# Nanobody design against 6-carboxy-5,6,7,8-tetrahydropterin synthase

Target, 6-carboxy-5,6,7,8-tetrahydropterin synthase (bacterial): MKTSITKICTFAAAHSLPGHQGKCRELHGHTYTLEVTVKGGVHSKGPAAGMVLDFADLERLMRRAVVDRLDHSHLNEVLDVVPTVEAIAGWAFARLTAQGLQVVRVRLWESPTSYAEVTA

Starting design, a nanobody numbered sequentially along its chain: QVQLVESGGGSVQPGESLRLSCQASGRISRLDSMAWYRQAPGKQRELVARIFSSGSTIYGDSAWGRFTISRDNTRNTVYLQMTSLNVEDTAVYYCNGYRFPDDPDLPDEDYWGRGTQVTVSS

Computed backbone of the complex, before any changes:
Amino acid sequence: MKTSITKICTFAAAHSLPGHQGKCRELHGHTYTLEVTVKGGVHSKGPAAGMVLDFADLERLMRRAVVDRLDHSHLNEVLDVVPTVEAIAGWAFARLTAQGLQVVRVRLWESPTSYAEVTA
Amino acid sequence: QVQLVESGGGSVQPGESLRLSCQASGRISRLDSMAWYRQAPGKQRELVARIFSSGSTIYGDSAWGRFTISRDNTRNTVYLQMTSLNVEDTAVYYCNGYRFPDDPDLPDEDYWGRGTQVTVSS
Repeated sequence: MKTSITKICTFAAAHSLPGHQGKCRELHGHTYTLEVTVKGGVHSKGPAAGMVLDFADLERLMRRAVVDRLDHSHLNEVLDVVPTVEAIAGWAFARLTAQGLQVVRVRLWESPTSYAEVTA
Repeated sequence: QVQLVESGGGSVQPGESLRLSCQASGRISRLDSMAWYRQAPGKQRELVARIFSSGSTIYGDSAWGRFTISRDNTRNTVYLQMTSLNVEDTAVYYCNGYRFPDDPDLPDEDYWGRGTQVTVSS
């Protein structure tokens, strides 16, 4: 049996898509919803018994690696590529993996109906 | 800056136990996490276990149920207690330390030891 857990955070940021037609060429903002799914063994003992990882710890890692850097930012200045929702999701995946999390999936919503997903 | 030195590796028979130690030159309380990774010949380096500054731990698939990561901030040391060893556990084991700087303009700090060999053979 393999176990995974998911935590969800939100942030607001602005970007422009210079090669796009229409209003997306101009600087505009979104409220993004970041979903991060990680896997791991379930602890049998101790304060984390029954858990893969405490959700508070997962949220802290998500905030430090991703959310705090992107929130209230101009994404074109943070990323070195055009900040499509796909590119932002990939960037988040790489940063969370670098912290030693066993990331299964990052899903990044740029609206209530549109998301990109990066999997291992 | 943090230097990491692993010890406790060696040759053992299947079913035996071994305890690895990782001594840090700097205070390990400054690090956001410490970990053990391993790499067997011809395989990719894989996570064995990670311990965060909060005390929370995660385990890779190969270690779950048999290995325990712990730390001693007073001795500046992280341990990996391995039990029920089998030949598939033969690898070089690496200590890792990670620090995510508070200043977002500074790069992440990623520290690695040179590794210690563990060999399980009959």

The structures, contacts and binding effects on this page all come from computer models, and none of them has been measured in an experiment.

## S54A and D102H

The first step makes two mutations in the starting design. S54 sits in CDR2 and only grazes the target's D57 and R60. D102, in CDR3, forms a salt bridge with the target's R64. S54A removes a small polar group, and D102H replaces a negative charge with a ring that is mostly neutral.

Against the target, the S54A and D102H form is predicted to perform worse than the best design so far, which remains the starting design. The model does not settle on a trustworthy placement for the variant, so its new contacts are unknown. Losing the negative charge opposite R64 is a plausible reason, but the two mutations are not separated here.

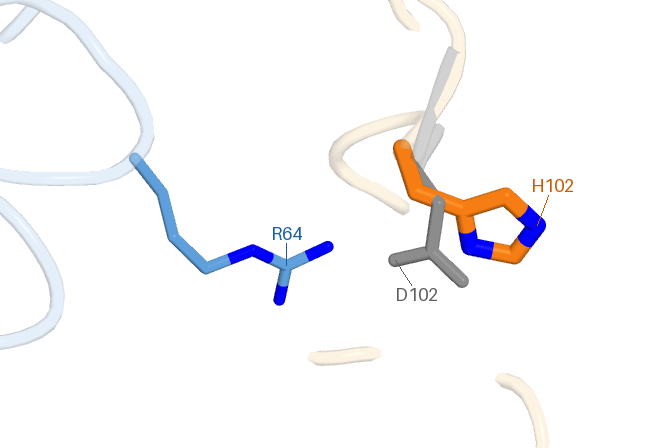
Close-up of D102H laid onto the earlier design's pose, with the old side chain in gray, the new one in orange and the target's R64 in blue. Throughout, dashed lines are the polar contacts of just the one model drawn; only those that persist from model to model count as bonds in the text.

## S56Y and F100L

S56, in CDR2, hydrogen-bonds to the target's D57 and rests against it. F100, in CDR3, lies against R64, A65 and R95 of the target, while its backbone hydrogen-bonds to R64. S56Y brings in a large aromatic ring, and F100L trades a ring for a smaller, branched side chain.

The S56Y and F100L pair seems to diminish affinity, according to the prediction, and the starting design is kept. Again the modelled pose is too uncertain to read contacts from. Leucine is still nonpolar but lacks the flat ring of phenylalanine, which may leave the CDR3 contact poorly filled. How much S56Y contributes cannot be told.

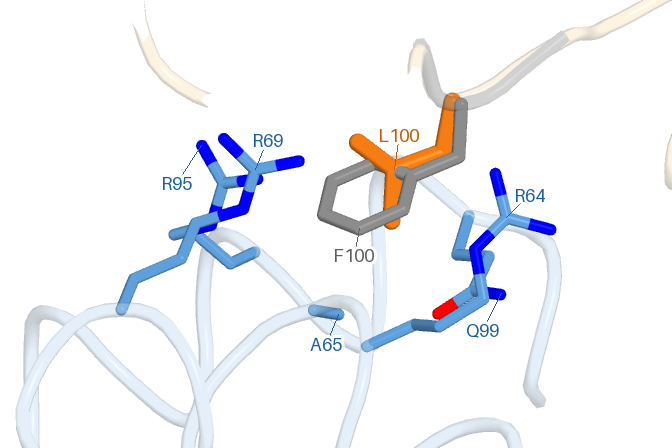
Close-up of F100L, with the target's R64, A65, R69, R95 and Q99.

## S56H

This step changes position 56 alone. The serine there still hydrogen-bonds to the target's D57, and histidine replaces it with a larger, polar ring.

Once S56H is in the sequence, affinity is predicted to be lower, so serine stays. With only one mutation, the loss can be assigned to it. The reason is less clear: the model offers no reliable placement for the histidine, and the contacts do not explain the result.

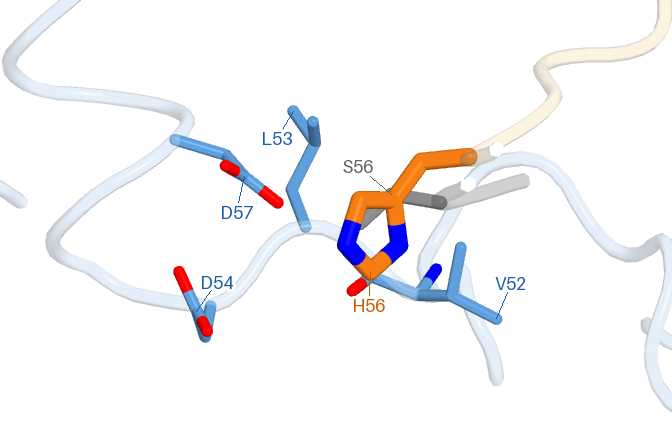
Close-up of S56H, with the target's V52, L53, D54 and D57.

## D105S

D105 is in CDR3 and has no lasting contact with the target. D105S swaps its negative charge for a small, neutral, polar side chain.

For the D105S variant, the prediction is a large gain in affinity, and it becomes the best design so far. S105 makes no steady contact either, so the changes appear elsewhere. L47 now packs on the target's G100, P104 rests on R69, and the backbone of L106 hydrogen-bonds to R69. In exchange, R50 loses G100, I58 loses L53, and the backbone of Y59 loses its hydrogen bond to Q102. A smaller, uncharged residue may let CDR3 settle better against the target, though this is only an inference from its neighbors.

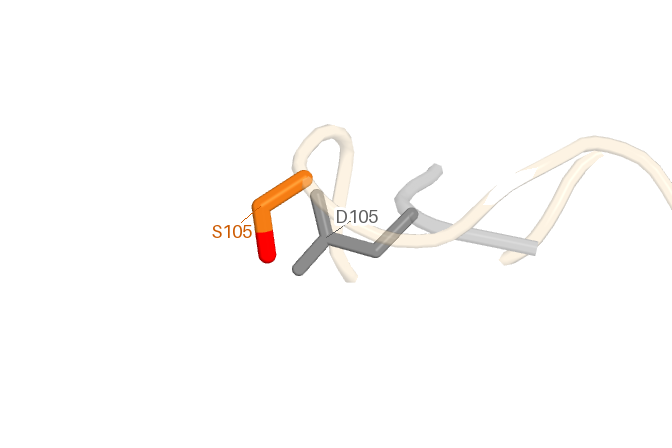
Close-up of D105S, where no target residue is close enough to be drawn.

## Y59N and F100W

Y59, in CDR2, now has only slight contact with the target's H43. F100 lies against L61, R64, A65 and Q99 of the target, and its backbone hydrogen bond to R64 is intact. Y59N replaces a ring with a short polar side chain, while F100W puts a bulkier aromatic in CDR3.

Here Y59N with F100W is predicted to lower binding by a wide margin, and the D105S design is carried forward. No dependable pose comes out of the model. Tryptophan may simply be too large for the space phenylalanine fills, but Y59N could share the blame.

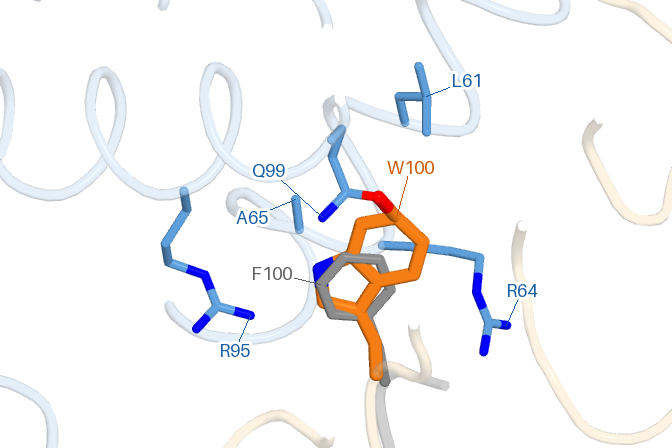
Close-up of F100W, with the target's L61, R64, A65, R95 and Q99.

## L31F and S56F

L31, in CDR1, has no steady contact with the target. S56 has its hydrogen bond to D57. Both positions receive phenylalanine, so each gains a nonpolar ring.

Predicted affinity for the L31F and S56F variant goes up, and both mutations join the best design so far. F31 still has no steady target contact. F56 gives up the hydrogen bond but packs on the target's L53 as well as D57, while R50 and Y98 both lose their contact with Q99. The new nonpolar contact with L53 may help, although the pair does not show which mutation matters.

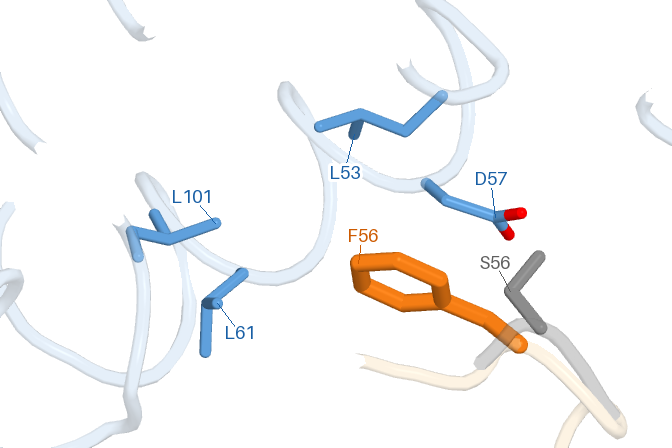
Close-up of S56F, with the target's L53, D57, L61 and L101.

## Y98F

Y98, in CDR3, makes a marginal contact with the target's Q99. Y98F keeps the aromatic ring and removes only its hydroxyl group.

Against the target, the Y98F form is predicted to perform on a par with the best design so far, and tyrosine is kept. F98 touches Q99 as lightly as before. The hydroxyl group therefore seems to contribute little here.

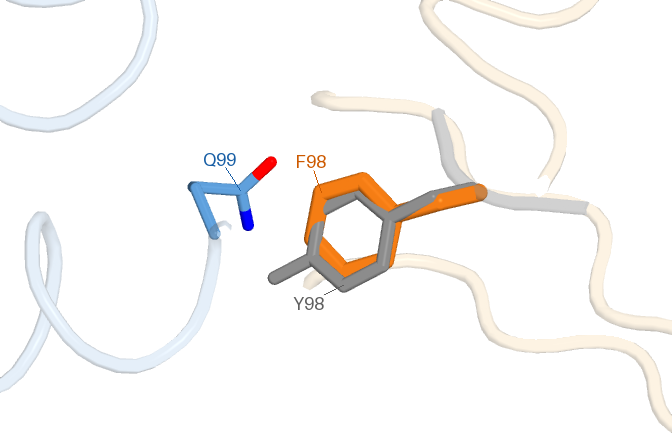
Close-up of Y98F, with the target's Q99.

## F56W and L106Q

F56 packs on the target's L53 and D57. L106, in CDR3, hydrogen-bonds to R69 through its backbone. F56W enlarges the aromatic surface, and L106Q turns a nonpolar side chain into a polar one.

F56W with L106Q seems to leave affinity intact in the prediction, and neither mutation is carried forward. W56 reaches further, adding L61 and L101 of the target, and Q106 keeps the backbone hydrogen bond. But L47 loses G100, and D61 loses both its salt bridge with K2 and its hydrogen bond to Q102. The added nonpolar contact may be offset by these losses.

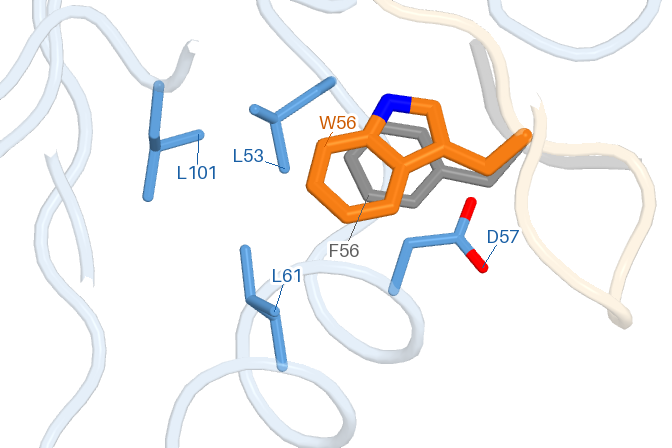
Close-up of F56W, with the target's L53, D57, L61 and L101.

## F100E

F100 packs on L61, R64, A65 and Q99 of the target. F100E is tested alone, replacing the nonpolar ring with a negatively charged side chain in a neighborhood that includes R64, R69 and R95.

Once F100E is in the sequence, affinity is predicted to be far lower, and F100 stays. The model gives no trustworthy pose. Opposite charges nearby evidently do not rescue the variant in the prediction, perhaps because glutamate cannot replace the nonpolar contact of the ring.

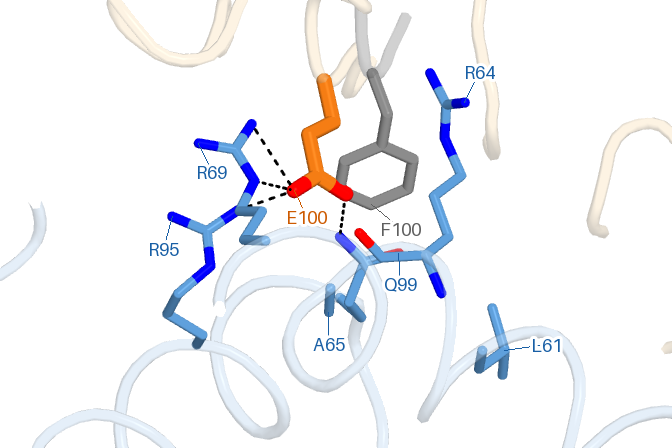
Close-up of F100E, with the target's L61, R64, A65, R69, R95 and Q99.

## F100Q

The same position is changed alone again, this time to a neutral polar side chain. The phenylalanine and its contacts are as in the previous step.

For the F100Q variant, the prediction is a large loss of affinity, and the best design so far is unchanged. The pose is once more unreliable. Since glutamine carries no charge, polarity and the missing ring look like a likelier problem than charge alone.

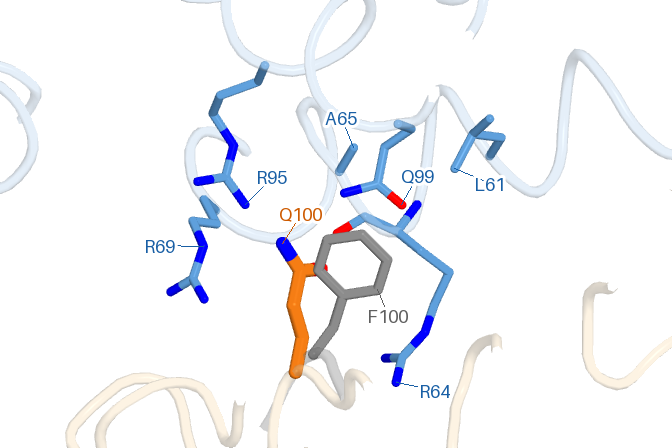
Close-up of F100Q laid onto the earlier design's pose, with the target's L61, R64, A65, R69, R95 and Q99.

## F56M and F100Y

F56 lies on L53 and D57 of the target, and F100 on L61, R64, A65 and Q99. F56M exchanges a ring for a flexible nonpolar chain. F100Y keeps the ring and adds a hydroxyl group.

Here F56M with F100Y is predicted to lower binding, and both phenylalanines remain. M56 keeps L53 and D57 and adds L61. Y100 keeps its backbone hydrogen bond to R64 and gains a hydrogen bond to Q99, but it no longer packs on L61, touching R95 instead. R50 also regains Q99. The polar hydroxyl group may suit this largely nonpolar contact poorly, but F56M may be responsible too.

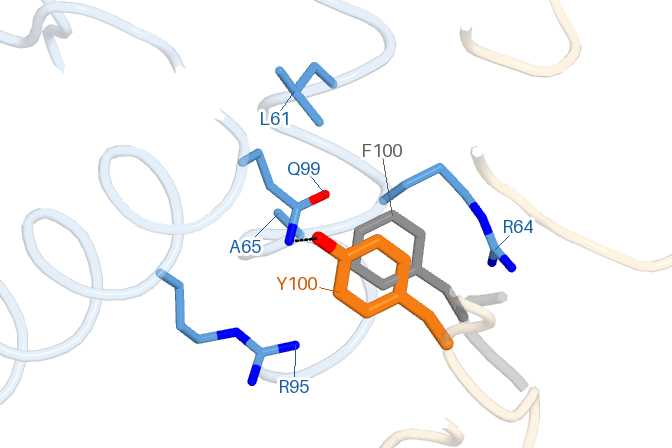
Close-up of F100Y, with the target's L61, R64, A65, R95 and Q99.

## F56K and S105Q

F56 still packs on the target's L53 and D57, and S105 has a faint contact with R69. F56K introduces a long, positively charged side chain, and S105Q a longer polar one.

Predicted affinity for the F56K and S105Q variant goes down sharply, and neither mutation is kept. There is no dependable pose to examine. Lysine could in principle attract D57, but it gives up the nonpolar ring that rests on L53. The share due to S105Q is unknown.

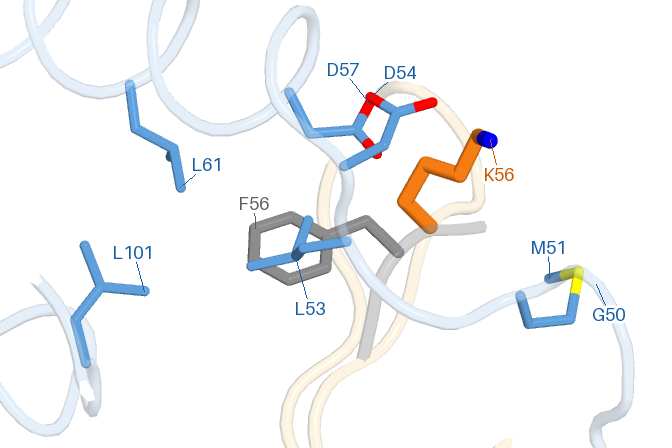
Close-up of F56K, with the target's G50, M51, L53, D54, D57, L61 and L101.

## I58F and P104W

I58, in CDR2, packs on the target's G100 and L101. P104, in CDR3, packs on R69 and hydrogen-bonds to it through its backbone. Both residues are replaced by larger aromatics.

Against the target, the I58F and P104W form is predicted to perform worse than the best design so far, which is retained. F58 keeps the same two contacts, but W104 leaves R69 for V78. R50 and Y98 each gain Q99, and D102 gains a salt bridge with R64, yet these do not make up the difference. The lost R69 contacts are the likeliest cause, though the mutations were not tested apart.

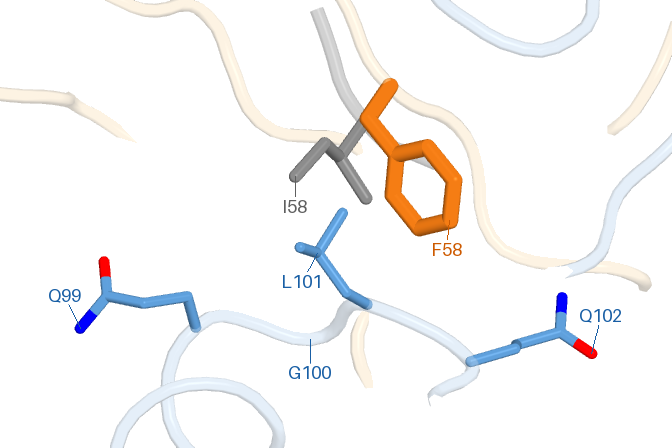
Close-up of I58F, with the target's Q99, G100, L101 and Q102.

## S105F and L106N

S105 lightly touches the target's R69, and the backbone of L106 hydrogen-bonds to the same residue. S105F puts a large nonpolar ring where a small polar side chain was, and L106N makes its neighbor polar.

S105F with L106N seems to diminish affinity greatly in the prediction, so S105 and L106 stay. N106 keeps the backbone hydrogen bond, but F105 finds no steady partner. Elsewhere, D61 loses its salt bridge with K2, and W64 loses G41. The bulk of F105 may disturb the loop, but L106N cannot be ruled out.

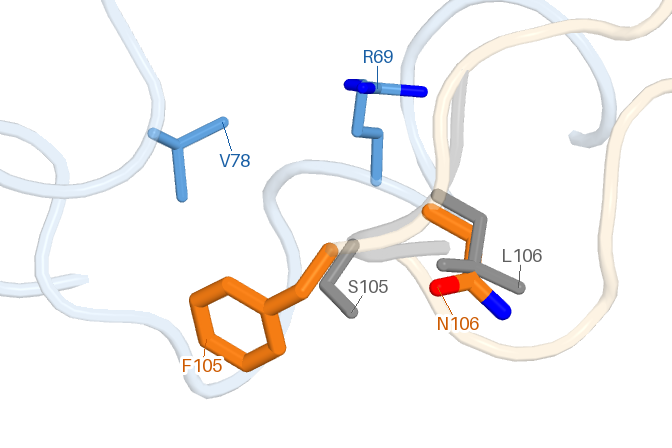
Close-up of S105F and L106N, with the target's R69 and V78.

## F52L and F56S

F52, in CDR2, packs on the target's L61, and F56 on L53 and D57. F52L replaces a ring with a smaller nonpolar side chain, and F56S returns position 56 to the serine of the starting design.

Once F52L and F56S are in the sequence, affinity is predicted to be higher, and the pair becomes the best design so far. L52 packs on D57 as well as L61, and S56 hydrogen-bonds to D57 again. D32 adds a salt bridge with R60, while R50 and Y98 both regain Q99. The costs are I58's contacts with G100 and L101, and F100's with L61. A smaller residue at 52 may leave room for the serine to meet D57, but the two effects are not separated.

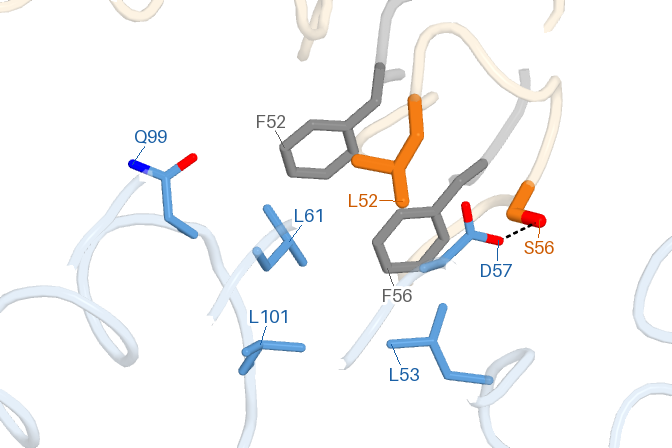
Close-up of F52L and F56S, with the target's L53, D57, L61, Q99 and L101.

## The best design overall

The F52L and F56S step gives the best design overall, predicted to bind far better than the starting design. It differs from the start by three mutations: L31F, F52L and D105S.

Final sequence: QVQLVESGGGSVQPGESLRLSCQASGRISRFDSMAWYRQAPGKQRELVARILSSGSTIYGDSAWGRFTISRDNTRNTVYLQMTSLNVEDTAVYYCNGYRFPDDPSLPDEDYWGRGTQVTVSS

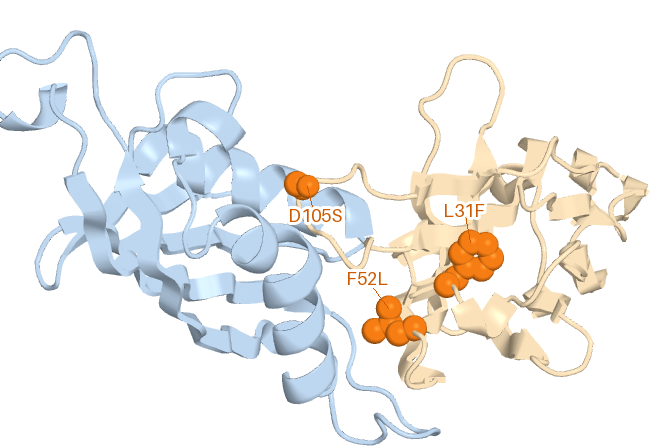
The whole complex, with the target in pale blue, the binder in pale orange and the side chains that differ from the start as orange spheres.

## What this target wants from a binder

The predictions favor a nonpolar ring at position 100 that meets R64, A65 and Q99 of the target. Phenylalanine is the best residue tried there. Glutamate and glutamine each fail badly on their own, while leucine, tryptophan and tyrosine appear only in losing pairs.

Around D57, small and polar works well: in the best design S54 and S56 both hydrogen-bond to it, beside a nonpolar L52 on L61. Position 56 depends on its surroundings, since phenylalanine also appears in a winning pair. Histidine is predicted to hurt there, and lysine is a poor bet, though it was tried only alongside S105Q.

At 105, the predictions favor small and uncharged serine over aspartate. The larger glutamine and phenylalanine come with large losses, in pairs. Next to it, P104 and the backbone of L106 hold R69, and replacing P104 with tryptophan is best avoided. At 98, an aromatic ring is enough, with or without its hydroxyl group.

The target's positive residues call for negative partners. In the best design, D32 pairs with R60 and R64, D61 with K2, and D108 with R69 and R95. These pairings are modelled contacts that no step tests directly, so they are sensible to keep rather than proven to matter.